The starting design is a 122-residue nanobody set against an MpsC domain-containing protein of the Na+-translocating membrane potential-generating system from Bacillaceae.

Target sequence: MWEKQFESEKWIKQQIAQLYNRVNQEMYEVGVKTLKVELLQNKCIIFAEHKRVPALRALEQGNRALAEQVDAALVDEFKKRLHHLLVKELELPVRTVLKDFDPASGAASTVIYLNEKER

Starting nanobody: QVQLQESGGGLVQPGGSLRLSCAASGFTFSSKDMYWVRQAPEKGLEWVSTISADGDSTYYKDSVKGRFTVSRDNAKNTLYLQMNSLKPEDAAQYYCARVRFGPGSFRPELYRGQGTQVTVSS

Co-folded model of the target and the binder:
Amino acid sequence: MWEKQFESEKWIKQQIAQLYNRVNQEMYEVGVKTLKVELLQNKCIIFAEHKRVPALRALEQGNRALAEQVDAALVDEFKKRLHHLLVKELELPVRTVLKDFDPASGAASTVIYLNEKER
Amino acid sequence: QVQLQESGGGLVQPGGSLRLSCAASGFTFSSKDMYWVRQAPEKGLEWVSTISADGDSTYYKDSVKGRFTVSRDNAKNTLYLQMNSLKPEDAAQYYCARVRFGPGSFRPELYRGQGTQVTVSS
């Protein structure tokens, strides 16, 4: 018999945070300064402050247009990897992962949408 | 019919070790992530550990990390939890479990066995 009541909010937030950190470590090899996961009904919002990889900072100083293109491509790849891990590791019914990143401040936001098809 | 049966619990002194087992049947065990959860008297169910279907990824609650090791043998349909350096706060009924998420919800549903008791006393 499937049960709904175990202490799940803290647990699922921790699991999502771990997957986010894994993707970040794999792609950038630097840590995240702060990370906060919030559950809002059928969505999950992740607020993060990222450290800037020194090579990307140097590129930014010399060629900002290229650095912006690189940042956008890395965000797209991050979204793909995170989506994959959420489905594979947690079996979440993920519809899409949205993400934006401001390299000047280091702030990023990510929103996970679940499929909302009813039982 | 899904069935999970835990065993290996017992009484142990602080610092001791126990190895829990969970026999699974009624589903394709090798295709499912598996969980250990526990419940102390008059408390809710608490997540302890997760292992991925293929066994390549393992996850632990912070308070047991470094002391507990989850593993699985997909050929034997068996899940294990090796518990070392046991503390009084680890005393609980331990369950192996499956977890699933329905559409539009981050609140998982849990299916567990009947559990096995772990008691830690001096």

All structures and binding outcomes here are computed predictions, not measurements. Numbering runs sequentially along each chain, not by an antibody scheme, and residues belong to the binder unless assigned to the target.

The third binding loop, CDR3, makes most of the contacts. Phe106 sits in a largely hydrophobic target pocket, Phe101 rests on a nonpolar patch, and residues 108 to 112 follow the target's N-terminal segment. In CDR1, Asp33 lies near the like-charged target Glu91. Each variant is made from the baseline, the best design so far.

## Variant 1: F101Y

Phe101 touches target Trp11, Ile12 and Leu92. Once F101Y is introduced, the predicted interaction weakens. No reliable pose emerges; in this setting, the added hydroxyl may lack a hydrogen-bond partner.

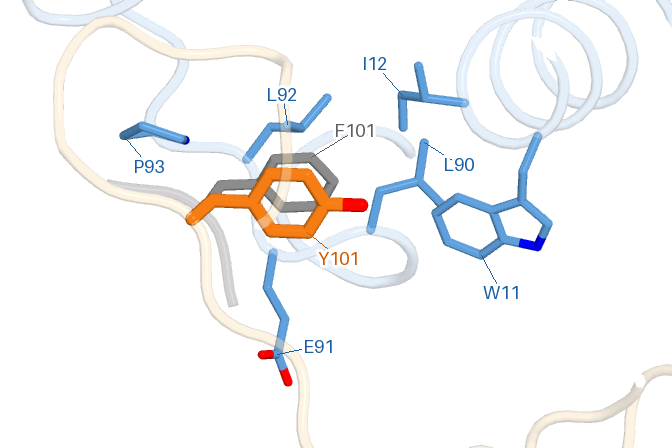
F101Y beside target Trp11, Ile12 and Leu92, with the old side chain gray, the new one orange and target residues blue. Here and below, any dashes link polar atoms that lie close in one sampled model; the discussion ignores those that don't recur across predictions.

## Variant 2: K32R/S52T

Lys32 in CDR1 grazes target Glu91, as Ser52 in CDR2 does target Glu89. With K32R/S52T, the nanobody is predicted to bind more tightly, and this becomes the baseline.

The pose shifts. Arg32 forms a salt bridge with target Glu91 and a hydrogen bond to the backbone of target Lys88, while Thr52 has no lasting contact. Arg98 also pairs with that glutamate. Better charge matching probably helps, although neither change is tested alone.

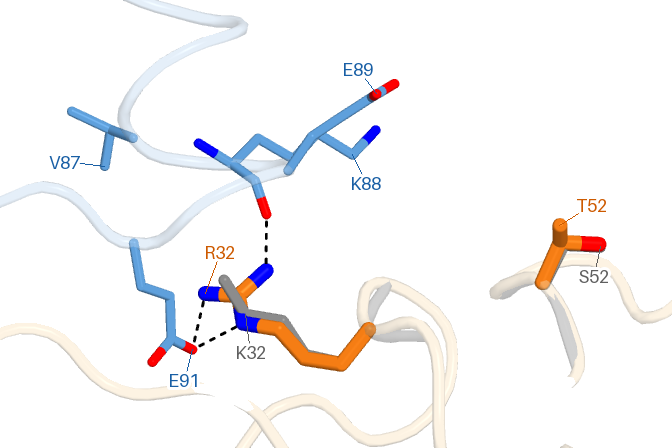
K32R/S52T near target Lys88, Glu89 and Glu91, with the old binder laid onto the new pose.

## Variant 3: F101R/G104R

Phe101 now lies against target Ile12, Leu90 and Leu92, and Gly104 bonds backbone to backbone with target Asn115. For F101R/G104R, binding is expected to fall far below the baseline. The complex cannot be placed with confidence. A charge on the nonpolar patch is a plausible cause, though either arginine could contribute.

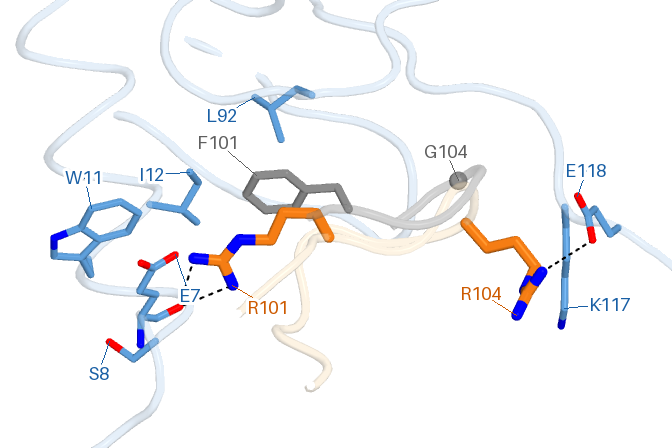
F101R/G104R with target Trp11, Ile12, Leu92, Lys117 and Glu118.

## Variant 4: R98N/L110W

In CDR3, Arg98 pairs with target Glu91 and Leu110 leans on target Trp2. Once R98N/L110W is introduced, the modelled interaction weakens greatly. No dependable pose remains, perhaps because a salt bridge disappears just as a bulky ring crowds the target's N-terminus.

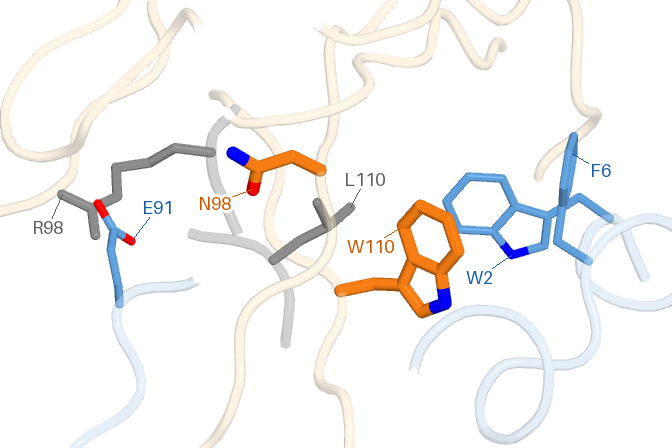
R98N/L110W with target Trp2, Phe6 and Glu91.

## Variant 5: F101L/P103E

Phe101 covers its nonpolar patch, and Pro103 rests against target Glu116 and Lys117. Carrying F101L/P103E, the nanobody is predicted to bind far more loosely. Its placement is uncertain. Leucine may cover the patch less well than a ring, and the new glutamate may be repelled by target Glu116 and Glu118.

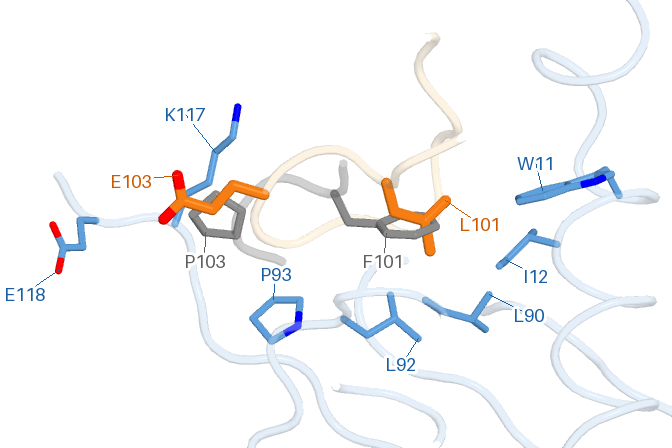
F101L/P103E with target Ile12, Leu90, Leu92, Lys117 and Glu118.

## Variant 6: G104A/F106I

Gly104 bonds to the backbone of target Asn115, while Phe106 fills the pocket around target Ile16, Leu39, Cys44, Leu92, Ile112 and Leu114. For G104A/F106I, binding is expected to drop steeply from the baseline. No convincing pose appears. The shorter, branched isoleucine probably underfills the pocket, although alanine's effect is not separated.

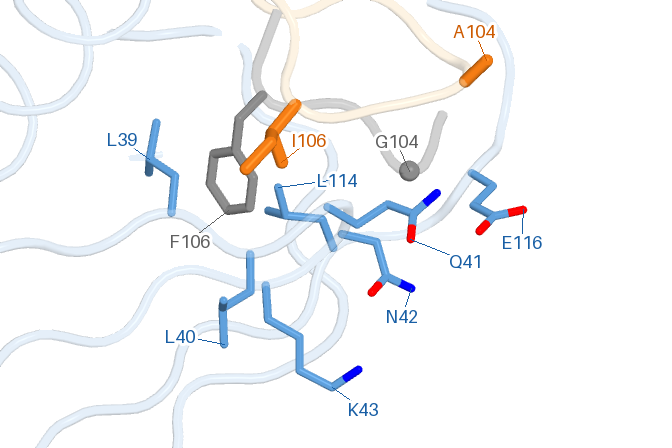
G104A/F106I with target Leu39, Asn42, Lys43, Leu114 and Glu116.

## Variant 7: D33N/F101Y

Asp33 has no stable contact, and Phe101 touches target Ile12, Leu90 and Leu92. Once D33N/F101Y is introduced, the predicted interaction strengthens, and both changes are carried forward.

In a shifted pose, Asn33 hydrogen-bonds to the backbones of target Lys88 and Glu89, and through its own backbone to target Glu91, which Tyr35 also engages. Tyr101 bonds to the backbone of target Leu90 and lies along target residues 91 to 93. The tyrosine that hurt the starting design now has a polar partner, plausibly because a neutral residue 33 lets the binder settle against this acidic stretch.

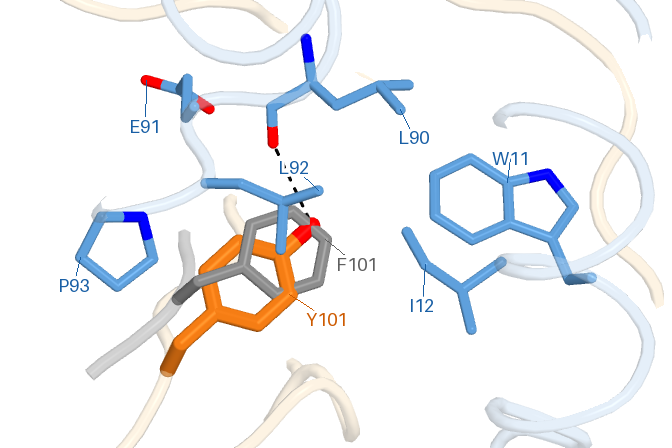
F101Y with target Trp11, Ile12 and Leu90 through Pro93.

## Variant 8: F106V/P108H

Phe106 occupies the pocket, and Pro108 nestles against target Phe6, Ser8 and Trp11. With F106V/P108H, the nanobody is predicted to hold the target much more loosely. There is no trustworthy pose to inspect, but valine likely leaves a cavity, and histidine may fit poorly where the compact proline sits.

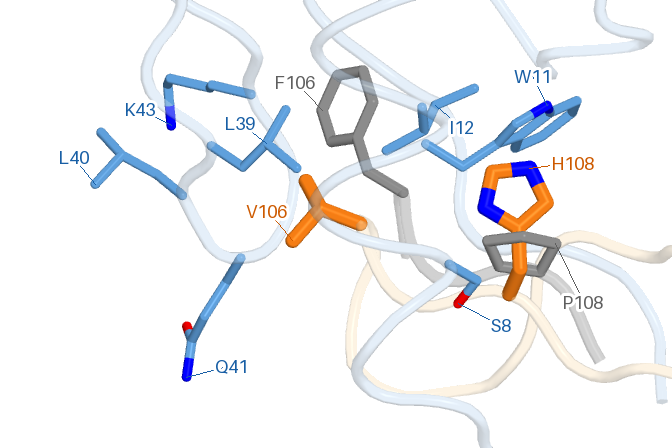
F106V/P108H with target Ser8, Trp11, Leu39 and Lys43.

## Variant 9: Y59H/G104Y

Tyr59 in CDR2 touches target Arg22 and Glu89, and Gly104 bonds to target Asn115. For Y59H/G104Y, binding is expected to stay about level with the baseline, which is retained.

His59 hydrogen-bonds to target Glu89. Tyr104 takes target Asn42 as its backbone partner and touches target Glu116, while Tyr101 loses its hydrogen bond. Gains and losses may cancel, and position 104 apparently has room for more than glycine.

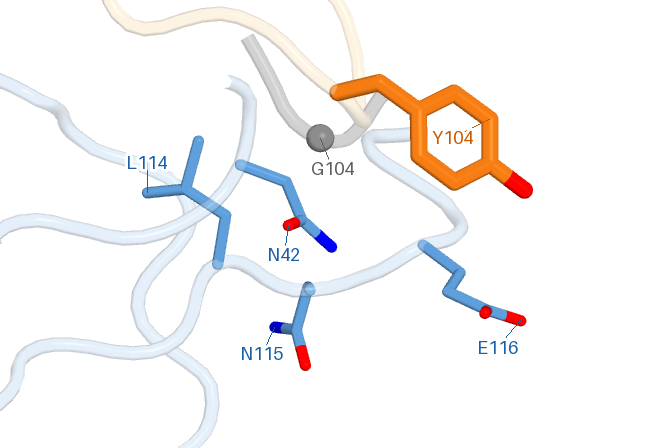
G104Y with target Asn42, Leu114, Asn115 and Glu116.

## Variant 10: G102P

Gly102 sits in CDR3 without a persistent target contact. Once G102P is introduced, the modelled interaction strengthens, giving a new baseline. Proline makes no lasting contact either, so contacts do not explain the gain. Its ring restricts the backbone and may hold the loop nearer its bound shape.

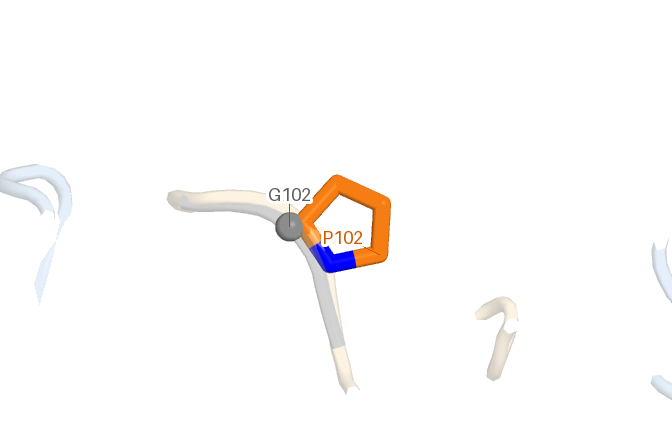
G102P, with no target residue close enough to be drawn.

## Variant 11: R100W/F106T

Arg100 lies against target Trp2, and Phe106 fills the pocket. With R100W/F106T, the nanobody is predicted to bind more loosely.

Trp100 hydrogen-bonds to target Glu118. Thr106 bonds to the backbones of target Leu40 and Gln41 but does not reach target Ile16, Leu92 or Ile112, and Pro103 and Gly104 lose contacts too. The new polar bonds seem not to repay the lost packing.

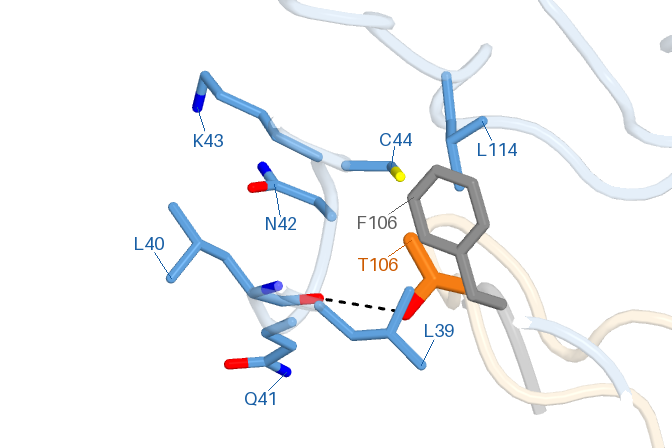
F106T with target Leu39 through Cys44 and Leu114.

## Variant 12: R98F/Y101L

Arg98 now only brushes target Trp2, whereas Tyr101 contacts target Ile12 and Leu90 through Pro93. For R98F/Y101L, binding is expected to decrease sharply from the baseline. The pose is unresolved. Leucine offers neither tyrosine's ring nor its hydroxyl, a likely cost, though Phe98 may add to it.

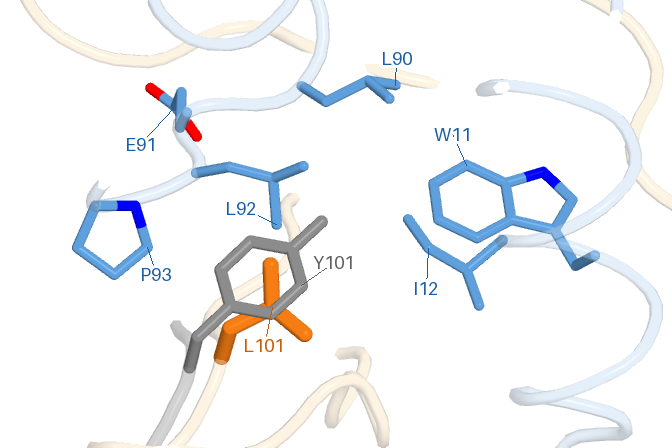
Y101L with target Trp11, Ile12 and Leu90 through Pro93.

## Variant 13: D54Y/R98H

Asp54 in CDR2 forms a salt bridge with target Lys88, and Arg98 skims target Trp2. Once D54Y/R98H is introduced, the predicted interaction weakens. Neither new residue keeps a contact, and Pro103 leaves target Glu116 and Lys117. The missing charge pair is probably part of the cause.

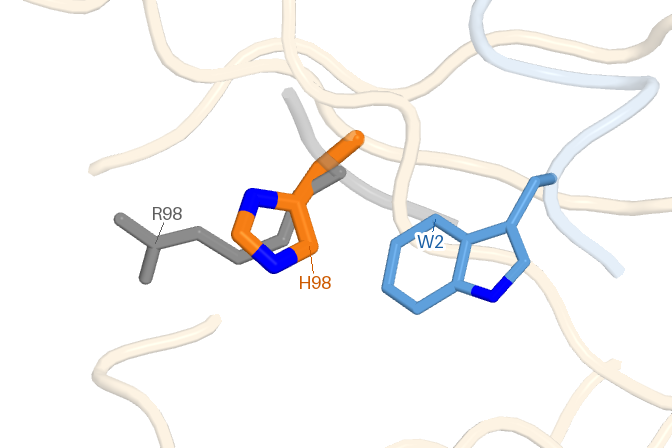
R98H beside target Trp2.

## Variant 14: Y35R/L110I

Tyr35 in CDR1 touches target Trp11 and hydrogen-bonds to target Glu91; Leu110 touches target Phe6 and shares a backbone bond with target Glu3. With Y35R/L110I, looser binding is predicted.

Arg35 forms a salt bridge with target Glu91 and Ile110 keeps the backbone bond, but both lose their aromatic neighbours, and Tyr101 loses its hydrogen bond. An added charge pair appears insufficient when the surrounding fit suffers.

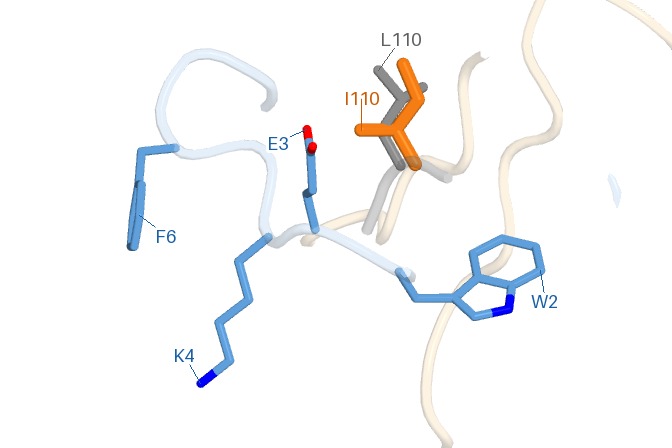
L110I with target Trp2, Glu3, Lys4 and Phe6.

## Variant 15: D56S/Y59G

In CDR2, Asp56 forms a salt bridge with target Lys88, and Tyr59 touches and hydrogen-bonds to target Glu89. For D56S/Y59G, binding is expected to increase over the baseline, and both changes are kept.

Ser56 hydrogen-bonds to the same lysine, while Gly59 has no stable contact. These contacts do not account for the gain, though less negative charge near target Glu89 might help.

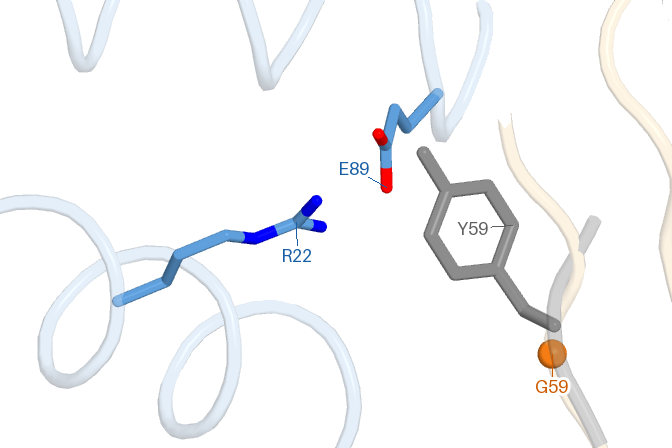
Y59G with target Arg22 and Glu89.

## Variant 16: N33D

Asn33 hydrogen-bonds to target Lys88, Glu89 and Glu91. Once N33D is introduced, the predicted interaction weakens drastically. No credible pose survives this single reversal, which isolates the importance of residue 33. The likely reason is that aspartate's side chain cannot donate hydrogen bonds to backbone carbonyls and repels target Glu91.

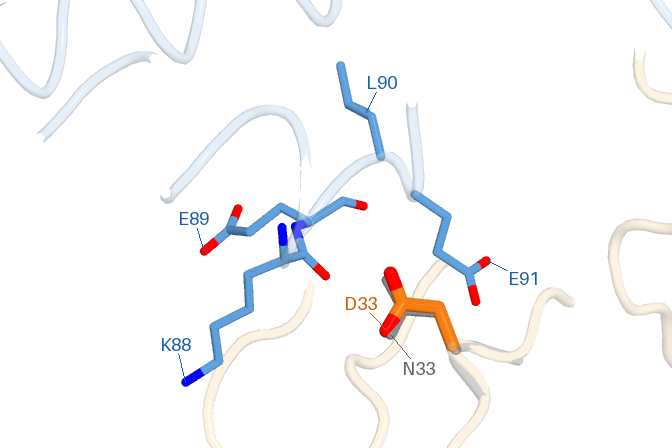
N33D laid onto the earlier design's pose, beside target Lys88 through Glu91.

## Variant 17: S57K/R100I

Ser57 in CDR2 hydrogen-bonds to target Glu89, and Arg100 rests on target Trp2. With S57K/R100I, the nanobody is predicted to bind far more loosely.

The pose shifts, and neither new residue holds a contact. Arg32 and Arg98 gain salt bridges to target Glu7 and Glu91 respectively, but Asn33 loses its hydrogen bonds, which probably outweighs them.

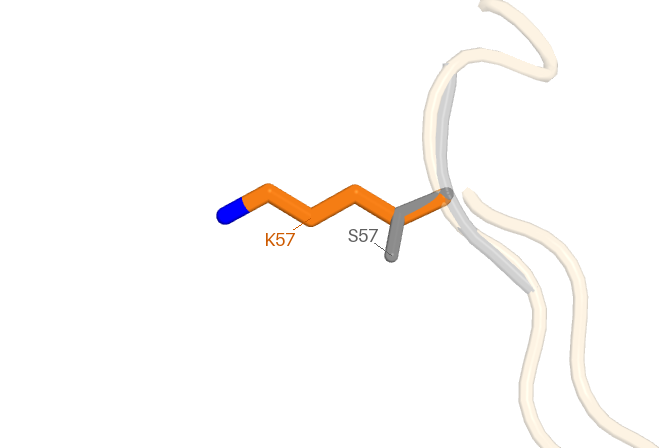
S57K with the old binder laid onto the new pose and no target residue close enough to be drawn.

## The resulting design

The best design is variant 15, carrying K32R/D33N/S52T/D56S/Y59G/F101Y/G102P. It is predicted to bind far better than the start, with a confidently modelled interface.

Final sequence: QVQLQESGGGLVQPGGSLRLSCAASGFTFSSRNMYWVRQAPEKGLEWVSTITADGSSTGYKDSVKGRFTVSRDNAKNTLYLQMNSLKPEDAAQYYCARVRYPPGSFRPELYRGQGTQVTVSS

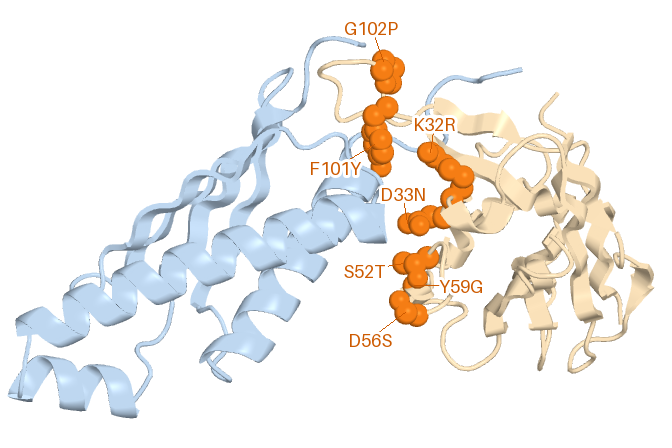
The whole final complex, with the target pale blue, the binder pale orange and side chains that differ from the start as orange spheres.

## What the target asks of a binder

The predictions favor aromatic anchors in CDR3: phenylalanine at 106 for the hydrophobic pocket, and a ring at 101, where tyrosine succeeds in the company of Asn33. Proline at 102 helps, possibly by stiffening the loop.

Along target Lys88 to Glu91, they favor a neutral hydrogen-bond donor at 33, supported by Arg32, Tyr35, Asp54 and serines at 56 and 57. Positions 59 and 104 appear more accommodating.

The clearest thing to avoid is a negative charge at 33. Paired changes also argue, less directly, against smaller residues at 106, leucine or arginine at 101, replacing Arg98, and disturbing Arg100, Pro108 or Leu110 near the target's N-terminus.